The target is an antibiotic biosynthesis monooxygenase from Streptomyces, or possibly one domain of it. Its site is a helical surface bordered by a loop and strand residues.

Target sequence: MEFIQIIDYETTQPEAVQALGERFRKEQEGVPGGPSRVMWLHDRDNPDRYVTLLEFPSYEEAMANSGRPEVQEFAARMTELCSREPVFSNCDLRERMER

Starting binder, a 74-residue minibinder: MLSLAERVLERIKKRLGKRYDKALPYFEAADDDDPDAYAELLESLKEDVGATSSQAKYAIIMFWHGKREEREAQ

Folding the sequences together gives this model.
């Protein structure tokens, strides 16, 4: 079952977050097993709040990705840029509708 | 002044609270070179220690970061 990881966080350094993410994505070009889709969202009503949505083909692939040392280090560096502890949600994709 | 490892452990302790002492052996036993280690550690923290998924993910990130930093400093 397709799997969605949700990372809900706050930062006062969104430019640093963007730069770190961009660097990581460049380093991961061509590396298999990463998320099939990533969306970076900014909350219109809470200016410091951001949400990252990561799509994976399965929970198992998401967990294998999370366990890679370079992904763990990326997560640690991102966490240091957050003004609070990130909140992680693990979701099975129950339905997708496209119009 | 606290070392990086000490600061990391304090953040994990703050996050896990009462569960910290119960969690510590699982962290020490986990082999971060084992491709299955993350999923197994996450499940152990949830099932045996009673951490939420978010608590466990955060704690693993911080603990493995501290271990890696110590190895690279040598």
């Amino acid at each position: 079952m397709e799997f969605i990881q949700i990372i809900d966080y706050e930062t006062t350094q969104p430019e640093a977050v963007q730069a770190l993410g961009e660097r990581f994505r460049k380093e991961q070009e061509g590396v298999p097993g990463g998320p099939s889709r990533v969306m970076w969202l900014h909350d219109r009503d809470n200016p410091d709040r951001y949400v990252t949505l990561l799509e994976f083909p399965s929970y198992e692939e998401a967990m294998a990705n999370s366990g890679r040392p370079e992904v763990q280090e990326f997560a640690a560096r991102m966490t240091e840029l957050c003004s609070r502890e990130p909140v992680f949600s693990n979701c099975d994709l129950r339905e997708r509708m496209e119009r | 002044m606290l070392s990086l490892a000490e600061r990391v452990l304090e953040r994990i302790k703050k996050r896990l609270g009462k569960r910290y002492d119960k969690a510590l052996p699982y962290f020490e036993a986990a082999d971060d070179d084992d491709p299955d280690a993350y999923a197994e550690l996450l499940e152990s923290l949830k099932e045996d220690v009673g951490a939420t998924s978010s608590q466990a993910k955060y704690a693993i990130i911080m603990f493995w970061h501290g271990k890696r930093e110590e190895r690279e400093a040598q």

The helical part of the site spans roughly target Met63 to Glu80, followed by Glu85 in the loop and Phe88 and Asn90 on the strand side. The binder meets it mainly with helix 4, helped by helices 1 and 3. All structures and binding effects here come from computer prediction, with no laboratory measurement. Each step swaps binder residues in the current lead, the best design so far, and is judged against it.

## Step 1: Positions 53 and 54

Q: How do Ser53Asp and Ser54Met change predicted binding?

A: They erode it severely. In helix 4, Ser53 hydrogen-bonds to target Asn90, while Ser54 rests on target Phe88 and bonds to its backbone. The variant has no reliable placement. Added charge or bulk may disrupt this close fit, and the starting design remains the lead.

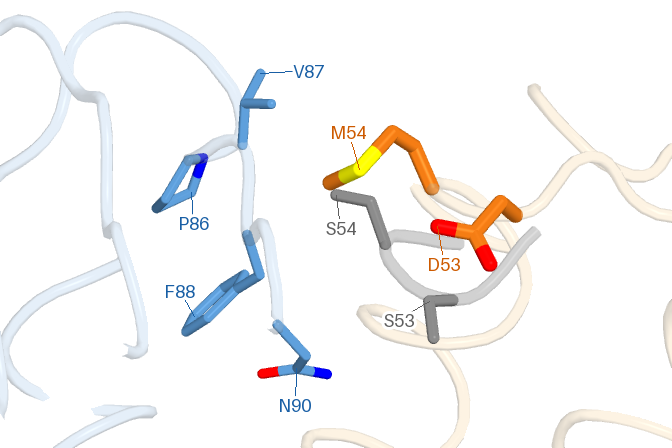
Ser53Asp and Ser54Met near target Pro86, Val87, Phe88 and Asn90, with old side chains gray, new ones orange and target residues blue. Dashes in these pictures mark polar contacts in a single prediction; a bond that most other predictions lack is treated as absent in the text.

## Step 2: Positions 11 and 58

Q: Is the predicted effect of Arg11His and Tyr58Lys on affinity positive, negative or null?

A: Strongly negative. Arg11 in helix 1 forms a salt bridge with target Glu80, and Tyr58 in helix 4 lies against target Thr79 and Glu85. With the long cation and the broad phenol ring both gone, the binder cannot be docked confidently. Neither swap is kept.

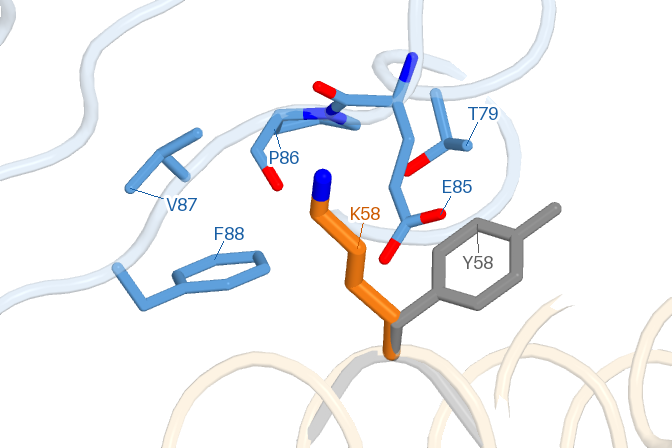
Tyr58Lys, overlaid on the earlier pose, near target Thr79, Glu85 and Phe88.

## Step 3: Positions 57 and 65

Q: Do Lys57Glu and His65Ile undermine what the current lead does well?

A: Yes, predicted binding falls sharply. In helix 4, Glu57 keeps lysine's contacts with target Phe88 and Asn90. Ile65 still touches target Ala76 but cannot make histidine's hydrogen bond to target Glu73. Binder Arg68 also loses its salt bridge to Glu73, and Ser53 its bond to Asn90. These polar losses may explain the drop, and the pair is discarded.

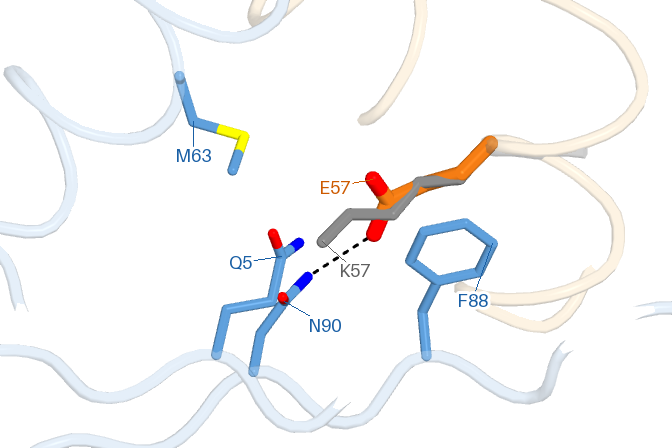
Lys57Glu beside target Gln5, Met63, Phe88 and Asn90.

## Step 4: Positions 57 and 68

Q: True or false: with Lys57Tyr and Arg68Gly, the binder is predicted to bind less well than the current lead.

A: True, far less well. Lys57 contacts target Phe88 and Asn90, while binder Arg68, late in helix 4, touches target Pro69 and pairs with Glu73. No dependable pose emerges. Glycine removes that charge and tends to loosen helices, though tyrosine's bulk could also contribute. The lead stands.

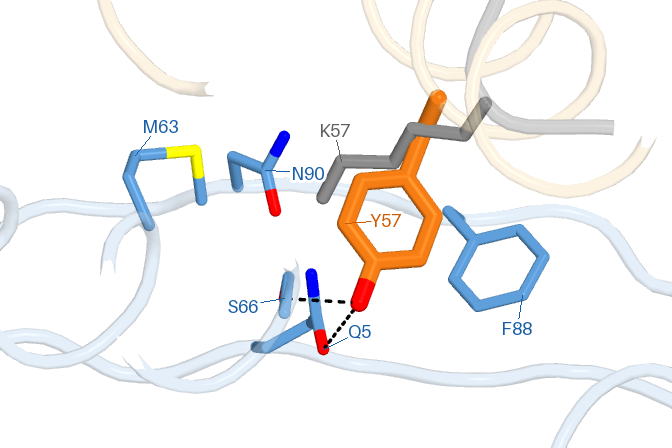
Lys57Tyr near target Met63, Ser66, Phe88 and Asn90.

## Step 5: Positions 36 and 69

Q: With Asp36Ala and Glu69His, is predicted binding increased, decreased or unchanged?

A: Increased. Binder Glu69 in helix 4 sits near target Glu73, a like charge, whereas His69 makes no lasting contact. Position 36 in helix 3 has no regular partner before or after. Relief of repulsion is a plausible cause, although the swaps are not tested separately. Both enter the lead.

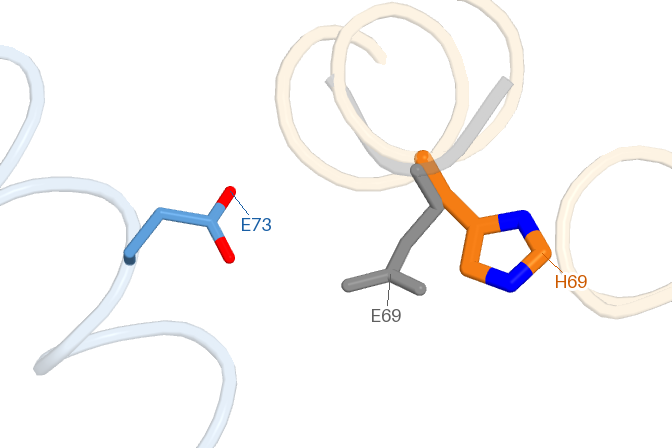
Glu69His beside target Glu73.

## Step 6: Positions 11 and 57

Q: What do Arg11Ser and Lys57Gln do to the modelled strength of the complex?

A: Nothing notable. Ser11 gives up the salt bridge to target Glu80, and Gln57 stays on target Phe88 without lysine's bond to Asn90. Binder His65 gains a hydrogen bond to Glu80, perhaps compensating. Both lost links appear dispensable in this combination, but the lead stays as it is.

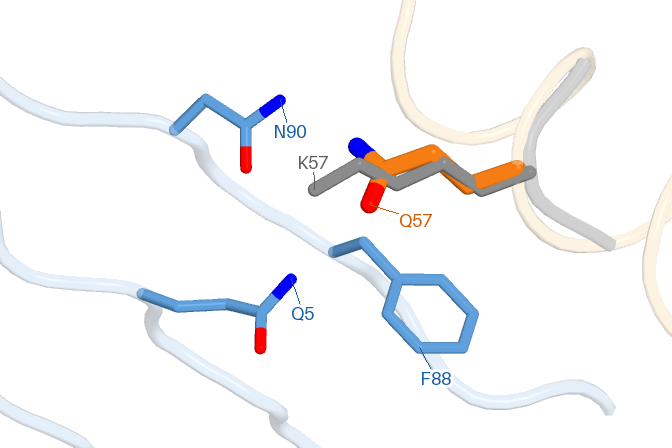
Lys57Gln near target Gln5, Phe88 and Asn90.

## Step 7: Position 39

Q: How does Ala39Met change predicted binding?

A: It leaves it about as is. Ala39 in helix 3 only grazes target Met63. The longer methionine reaches target Tyr59, Glu60 and Met63, and binder Pro35 settles against target Gly67. Extra contact on this flank evidently need not bring a benefit, so alanine stays.

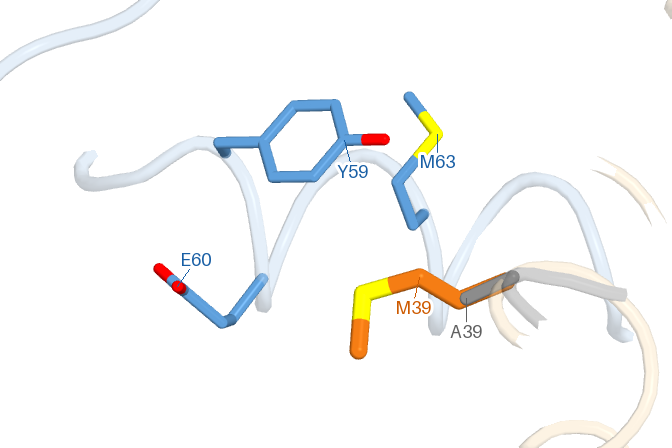
Ala39Met beside target Tyr59, Glu60 and Met63.

## Step 8: Position 58

Q: Is the predicted effect of Tyr58Trp on affinity positive, negative or null?

A: Positive. Tyrosine touches target Thr79 and Glu85, while tryptophan keeps only Glu85, so the contacts alone do not explain the gain. The larger indole ring may cover the nonpolar stem of that glutamate better. This lone swap earns the credit and joins the lead.

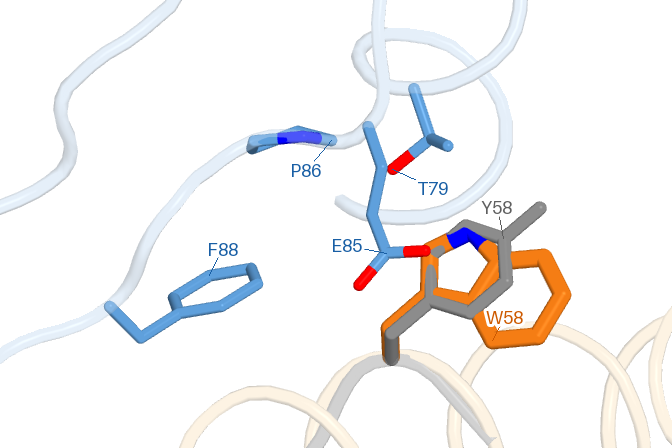
Tyr58Trp near target Thr79, Glu85, Pro86 and Phe88.

## Step 9: Position 65

Q: Does His65Ala undermine what the current lead does well?

A: Yes, the predicted loss is large. Histidine both hydrogen-bonds to target Glu73 and lies against target Ala76. Alanine loses the bond and scarcely reaches Ala76. This single swap shows that His65 matters, and since isoleucine also lacks the bond in step 3, polarity probably counts alongside size. His65 is retained.

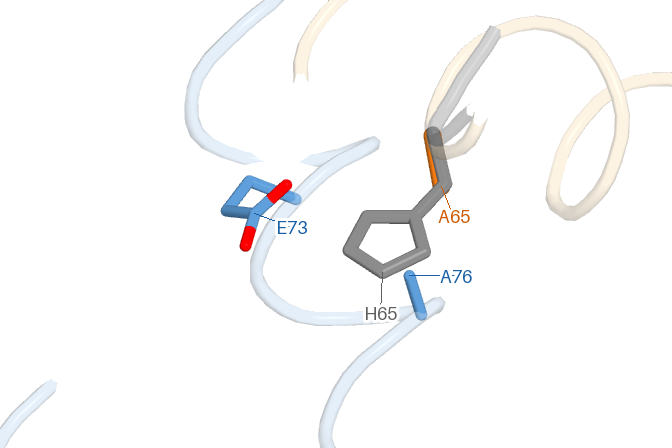
His65Ala beside target Glu73 and Ala76.

## Step 10: Positions 39 and 54

Q: True or false: with Ala39Val and Ser54Arg, the binder is predicted to bind less well than the current lead.

A: True, by a wide margin. Val39 touches target Met63, as alanine does in this lead. Arg54 trades serine's backbone bond and packing at target Phe88 for contact with Val87. Binder Lys57 loses target Phe88 and Asn90, and binder Arg68 stops packing against target Glu73. The long arginine may push the helix off the strand. Neither swap is adopted.

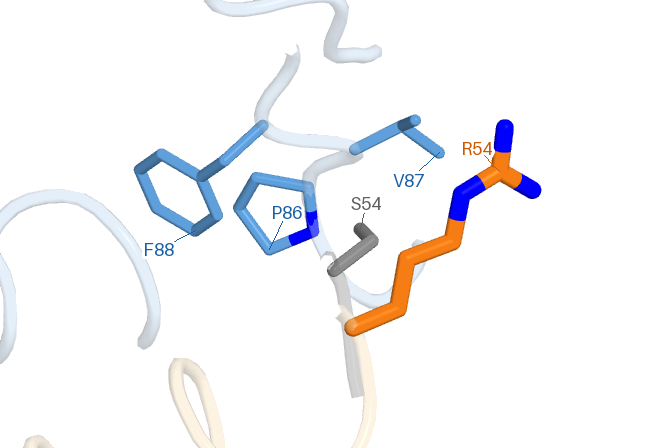
Ser54Arg near target Pro86, Val87 and Phe88.

## Step 11: Positions 39 and 61

Q: With Ala39Lys and Ile61Leu, is predicted binding increased, decreased or unchanged?

A: Decreased. Lys39 adds target Tyr59 to the Met63 contact. In mid-helix 4, Ile61 nestles among target Ala75, Ala76 and Phe88; leucine, branched differently, exchanges Ala76 for Gln72. Either a poorer fit here or the new charge near Met63 could be responsible. The lead is unchanged.

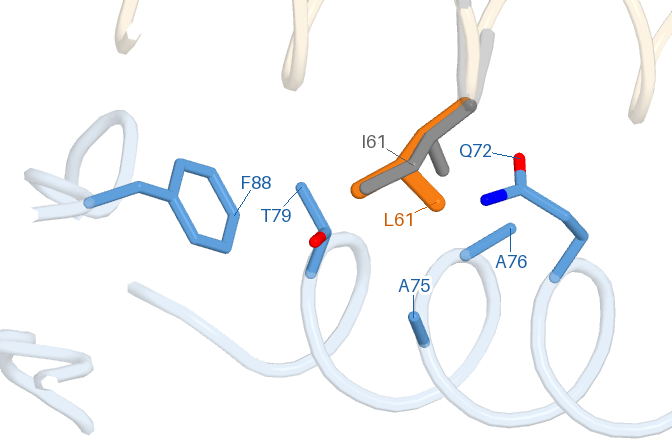
Ile61Leu among target Gln72, Ala75, Ala76 and Phe88.

## Step 12: Positions 11 and 58

Q: What do Arg11Trp and Trp58Phe do to the modelled strength of the complex?

A: They weaken it greatly. Trp11 leaves target Glu80 to lie on Glu85, and binder His65 bonds to Glu80. Phe58 touches target Thr79 and Pro86 as well as Glu85. Step 6 tolerates losing the same salt bridge, so the smaller ring at 58 or the bulk at 11 seems a likelier cause. Both swaps are dropped.

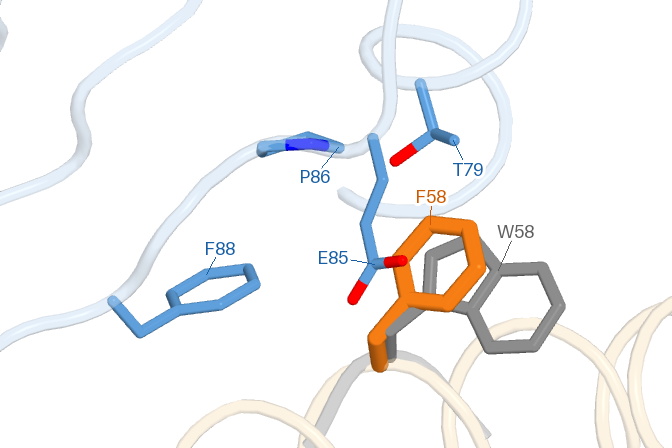
Trp58Phe near target Thr79, Glu85, Pro86 and Phe88.

## Step 13: Positions 11 and 35

Q: How do Arg11Gln and Pro35Ile change predicted binding?

A: They erode it badly. In the lead, Arg11 pairs with target Glu80, and Pro35 in helix 3 rests on target Arg68. The variant's position is too uncertain to read contacts. Proline's rigid ring may help shape this part of the binder, though its role is not isolated. The lead holds.

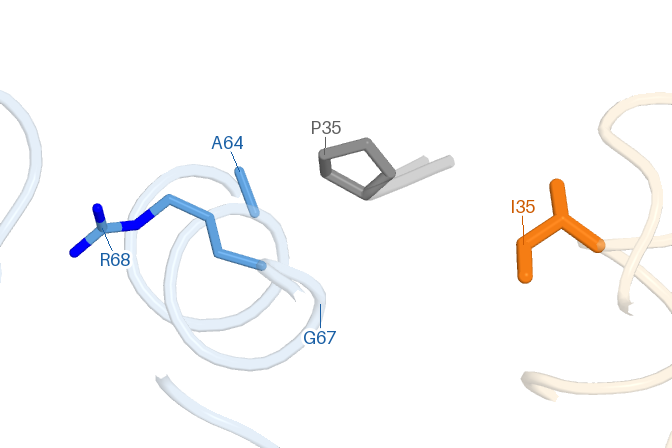
Pro35Ile, superimposed on the earlier pose, near target Ala64, Gly67 and Arg68.

## Step 14: Positions 40 and 57

Q: Is the predicted effect of Glu40Pro and Lys57Gln on affinity positive, negative or null?

A: Positive. Position 40 in helix 3 has no consistent target partner either way. Gln57 keeps target Phe88 and drops the bond to Asn90, so the contacts offer no clear explanation. Lys57Gln also appears in the neutral step 6, with a different partner, leaving the credit unresolved. Both swaps carry forward.

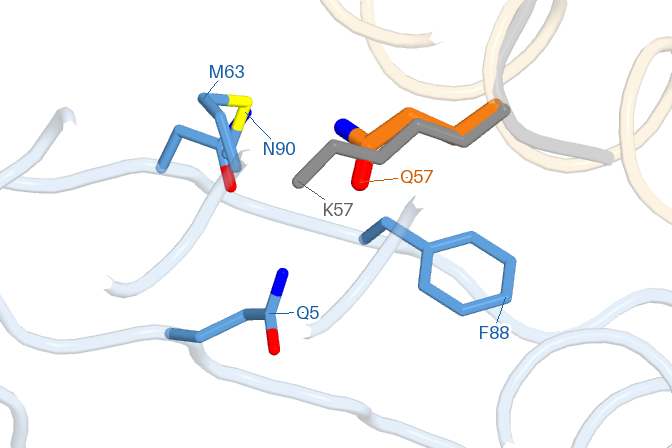
Lys57Gln near target Gln5, Met63, Phe88 and Asn90.

## Step 15: Positions 58 and 62

Q: Do Trp58Asn and Met62Leu undermine what the current lead does well?

A: Yes, predicted binding suffers heavily. Asn58 touches target Glu85 and Phe88 and bonds to the Pro86 backbone, while binder His69 gains a bond to target Glu73. However, Leu62 in helix 4 loses methionine's hold on target Ala76 and Thr79, and Ser54 stops packing on Phe88. New hydrogen bonds apparently cannot replace the lost nonpolar surface. The pair is set aside.

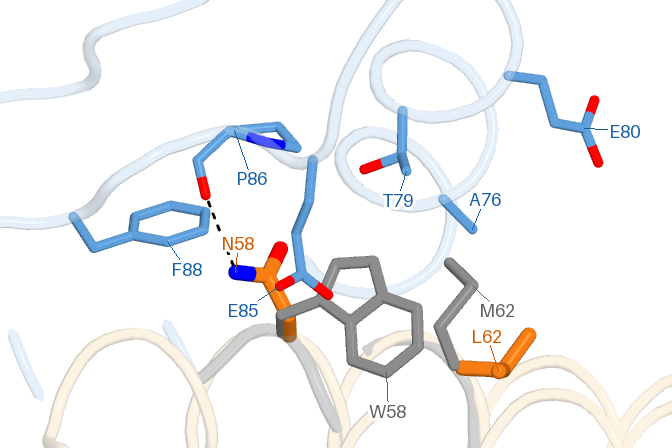
Trp58Asn and Met62Leu near target Ala76, Thr79, Glu85, Pro86 and Phe88.

## Step 16: Positions 33 and 54

Q: True or false: with Asp33Ser and Ser54Leu, the binder is predicted to bind less well than the current lead.

A: True, much less well. Loop position 33 only brushes target Pro69 either way. Leu54 moves from target Phe88 to Val87, losing serine's backbone bond. Binder Gln57 bonds to that backbone and to target Asn90, and His65 packs against target Glu73, but Arg11 loses its salt bridge. Bulk at 54 again looks suspect, and neither swap is kept.

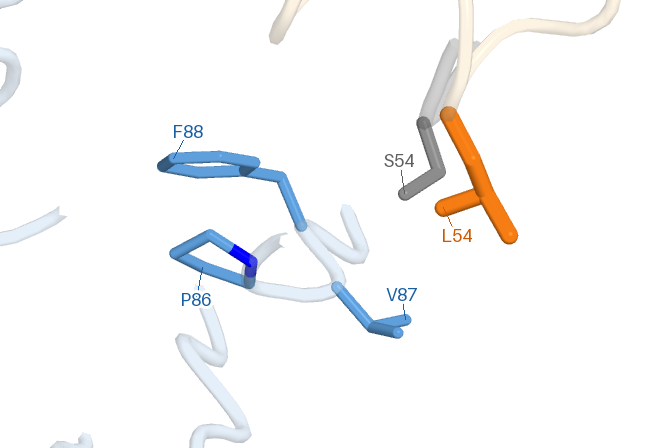
Ser54Leu near target Pro86, Val87 and Phe88.

## Step 17: Positions 57 and 61

Q: With Gln57Arg and Ile61Leu, is predicted binding increased, decreased or unchanged?

A: Greatly decreased. Gln57 and Ile61, one helical turn apart, both contact target Phe88, with Ile61 also covering Ala75 and Ala76. No trustworthy pose remains. Leucine accompanies a loss for the second time, though the larger, charged arginine may also crowd the site. The lead is retained.

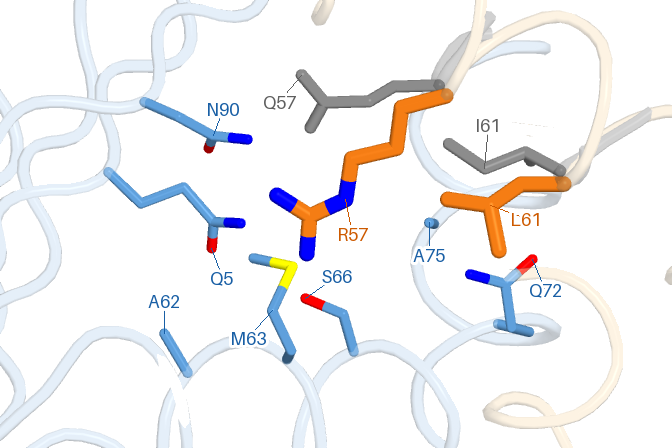
Ile61Leu and Gln57Arg, overlaid on the earlier pose, near target Met63, Gln72, Ala75 and Asn90.

## Step 18: Positions 9 and 10

Q: What do Leu9Lys and Glu10Leu do to the modelled strength of the complex?

A: Very little. Neither helix 1 position engages the target steadily, before or after, which probably explains why such large changes in chemistry are tolerated. The lead is unchanged.

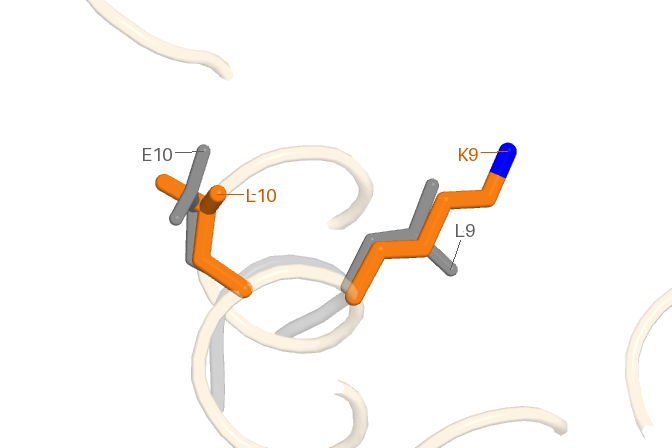
Leu9Lys and Glu10Leu, with no target residue close enough to be drawn.

## What the target wants

The best design is the lead from step 14, carrying Asp36Ala, Glu40Pro, Lys57Gln, Tyr58Trp and Glu69His. It is predicted to bind far better than the start, with a confidently modelled interface.

Final binder: MLSLAERVLERIKKRLGKRYDKALPYFEAADDDDPAAYAPLLESLKEDVGATSSQAQWAIIMFWHGKRHEREAQ

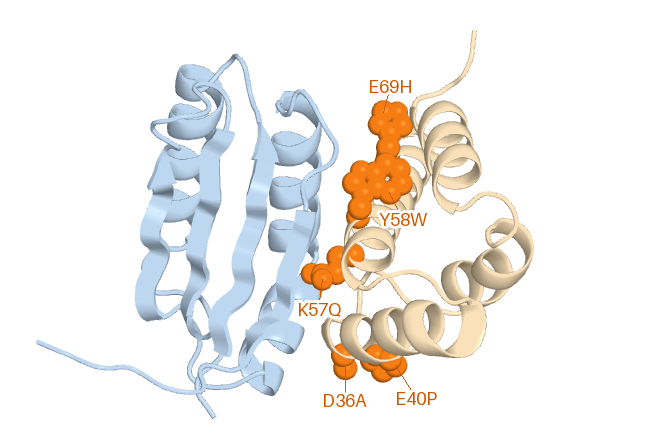
The final complex, with the target pale blue, the binder pale orange and side chains that differ from the start as orange spheres.

The predictions favor a binder that lays helix 4 across the site. At the strand end, they favor a small serine at 54 bonding to the target's Phe88 backbone, with Gln57 alongside. In the middle, they favor tryptophan at 58 against target Glu85, and nonpolar Ile61 and Met62 covering target Ala75, Ala76, Thr79 and Phe88. Further along, binder Trp64 rests on target Gln72, while His65 and Arg68 offer target Glu73 a hydrogen bond and a positive charge.

On the flanks, binder Arg11 and Arg15 pair with target Glu80 and Glu85, although Arg11 can be spared in one combination. Binder Pro35, Tyr38 and Ala39 cover the target's Met63 to Arg68 stretch, where extending position 39 brings no predicted gain.

The predictions argue most directly against trimming His65. With less certainty, because these swaps come in pairs, they also disfavor bulk at 54, smaller replacements for Trp58, leucine at 61 or 62, losing binder Pro35 or Arg68, and an acidic side chain at 69 facing target Glu73.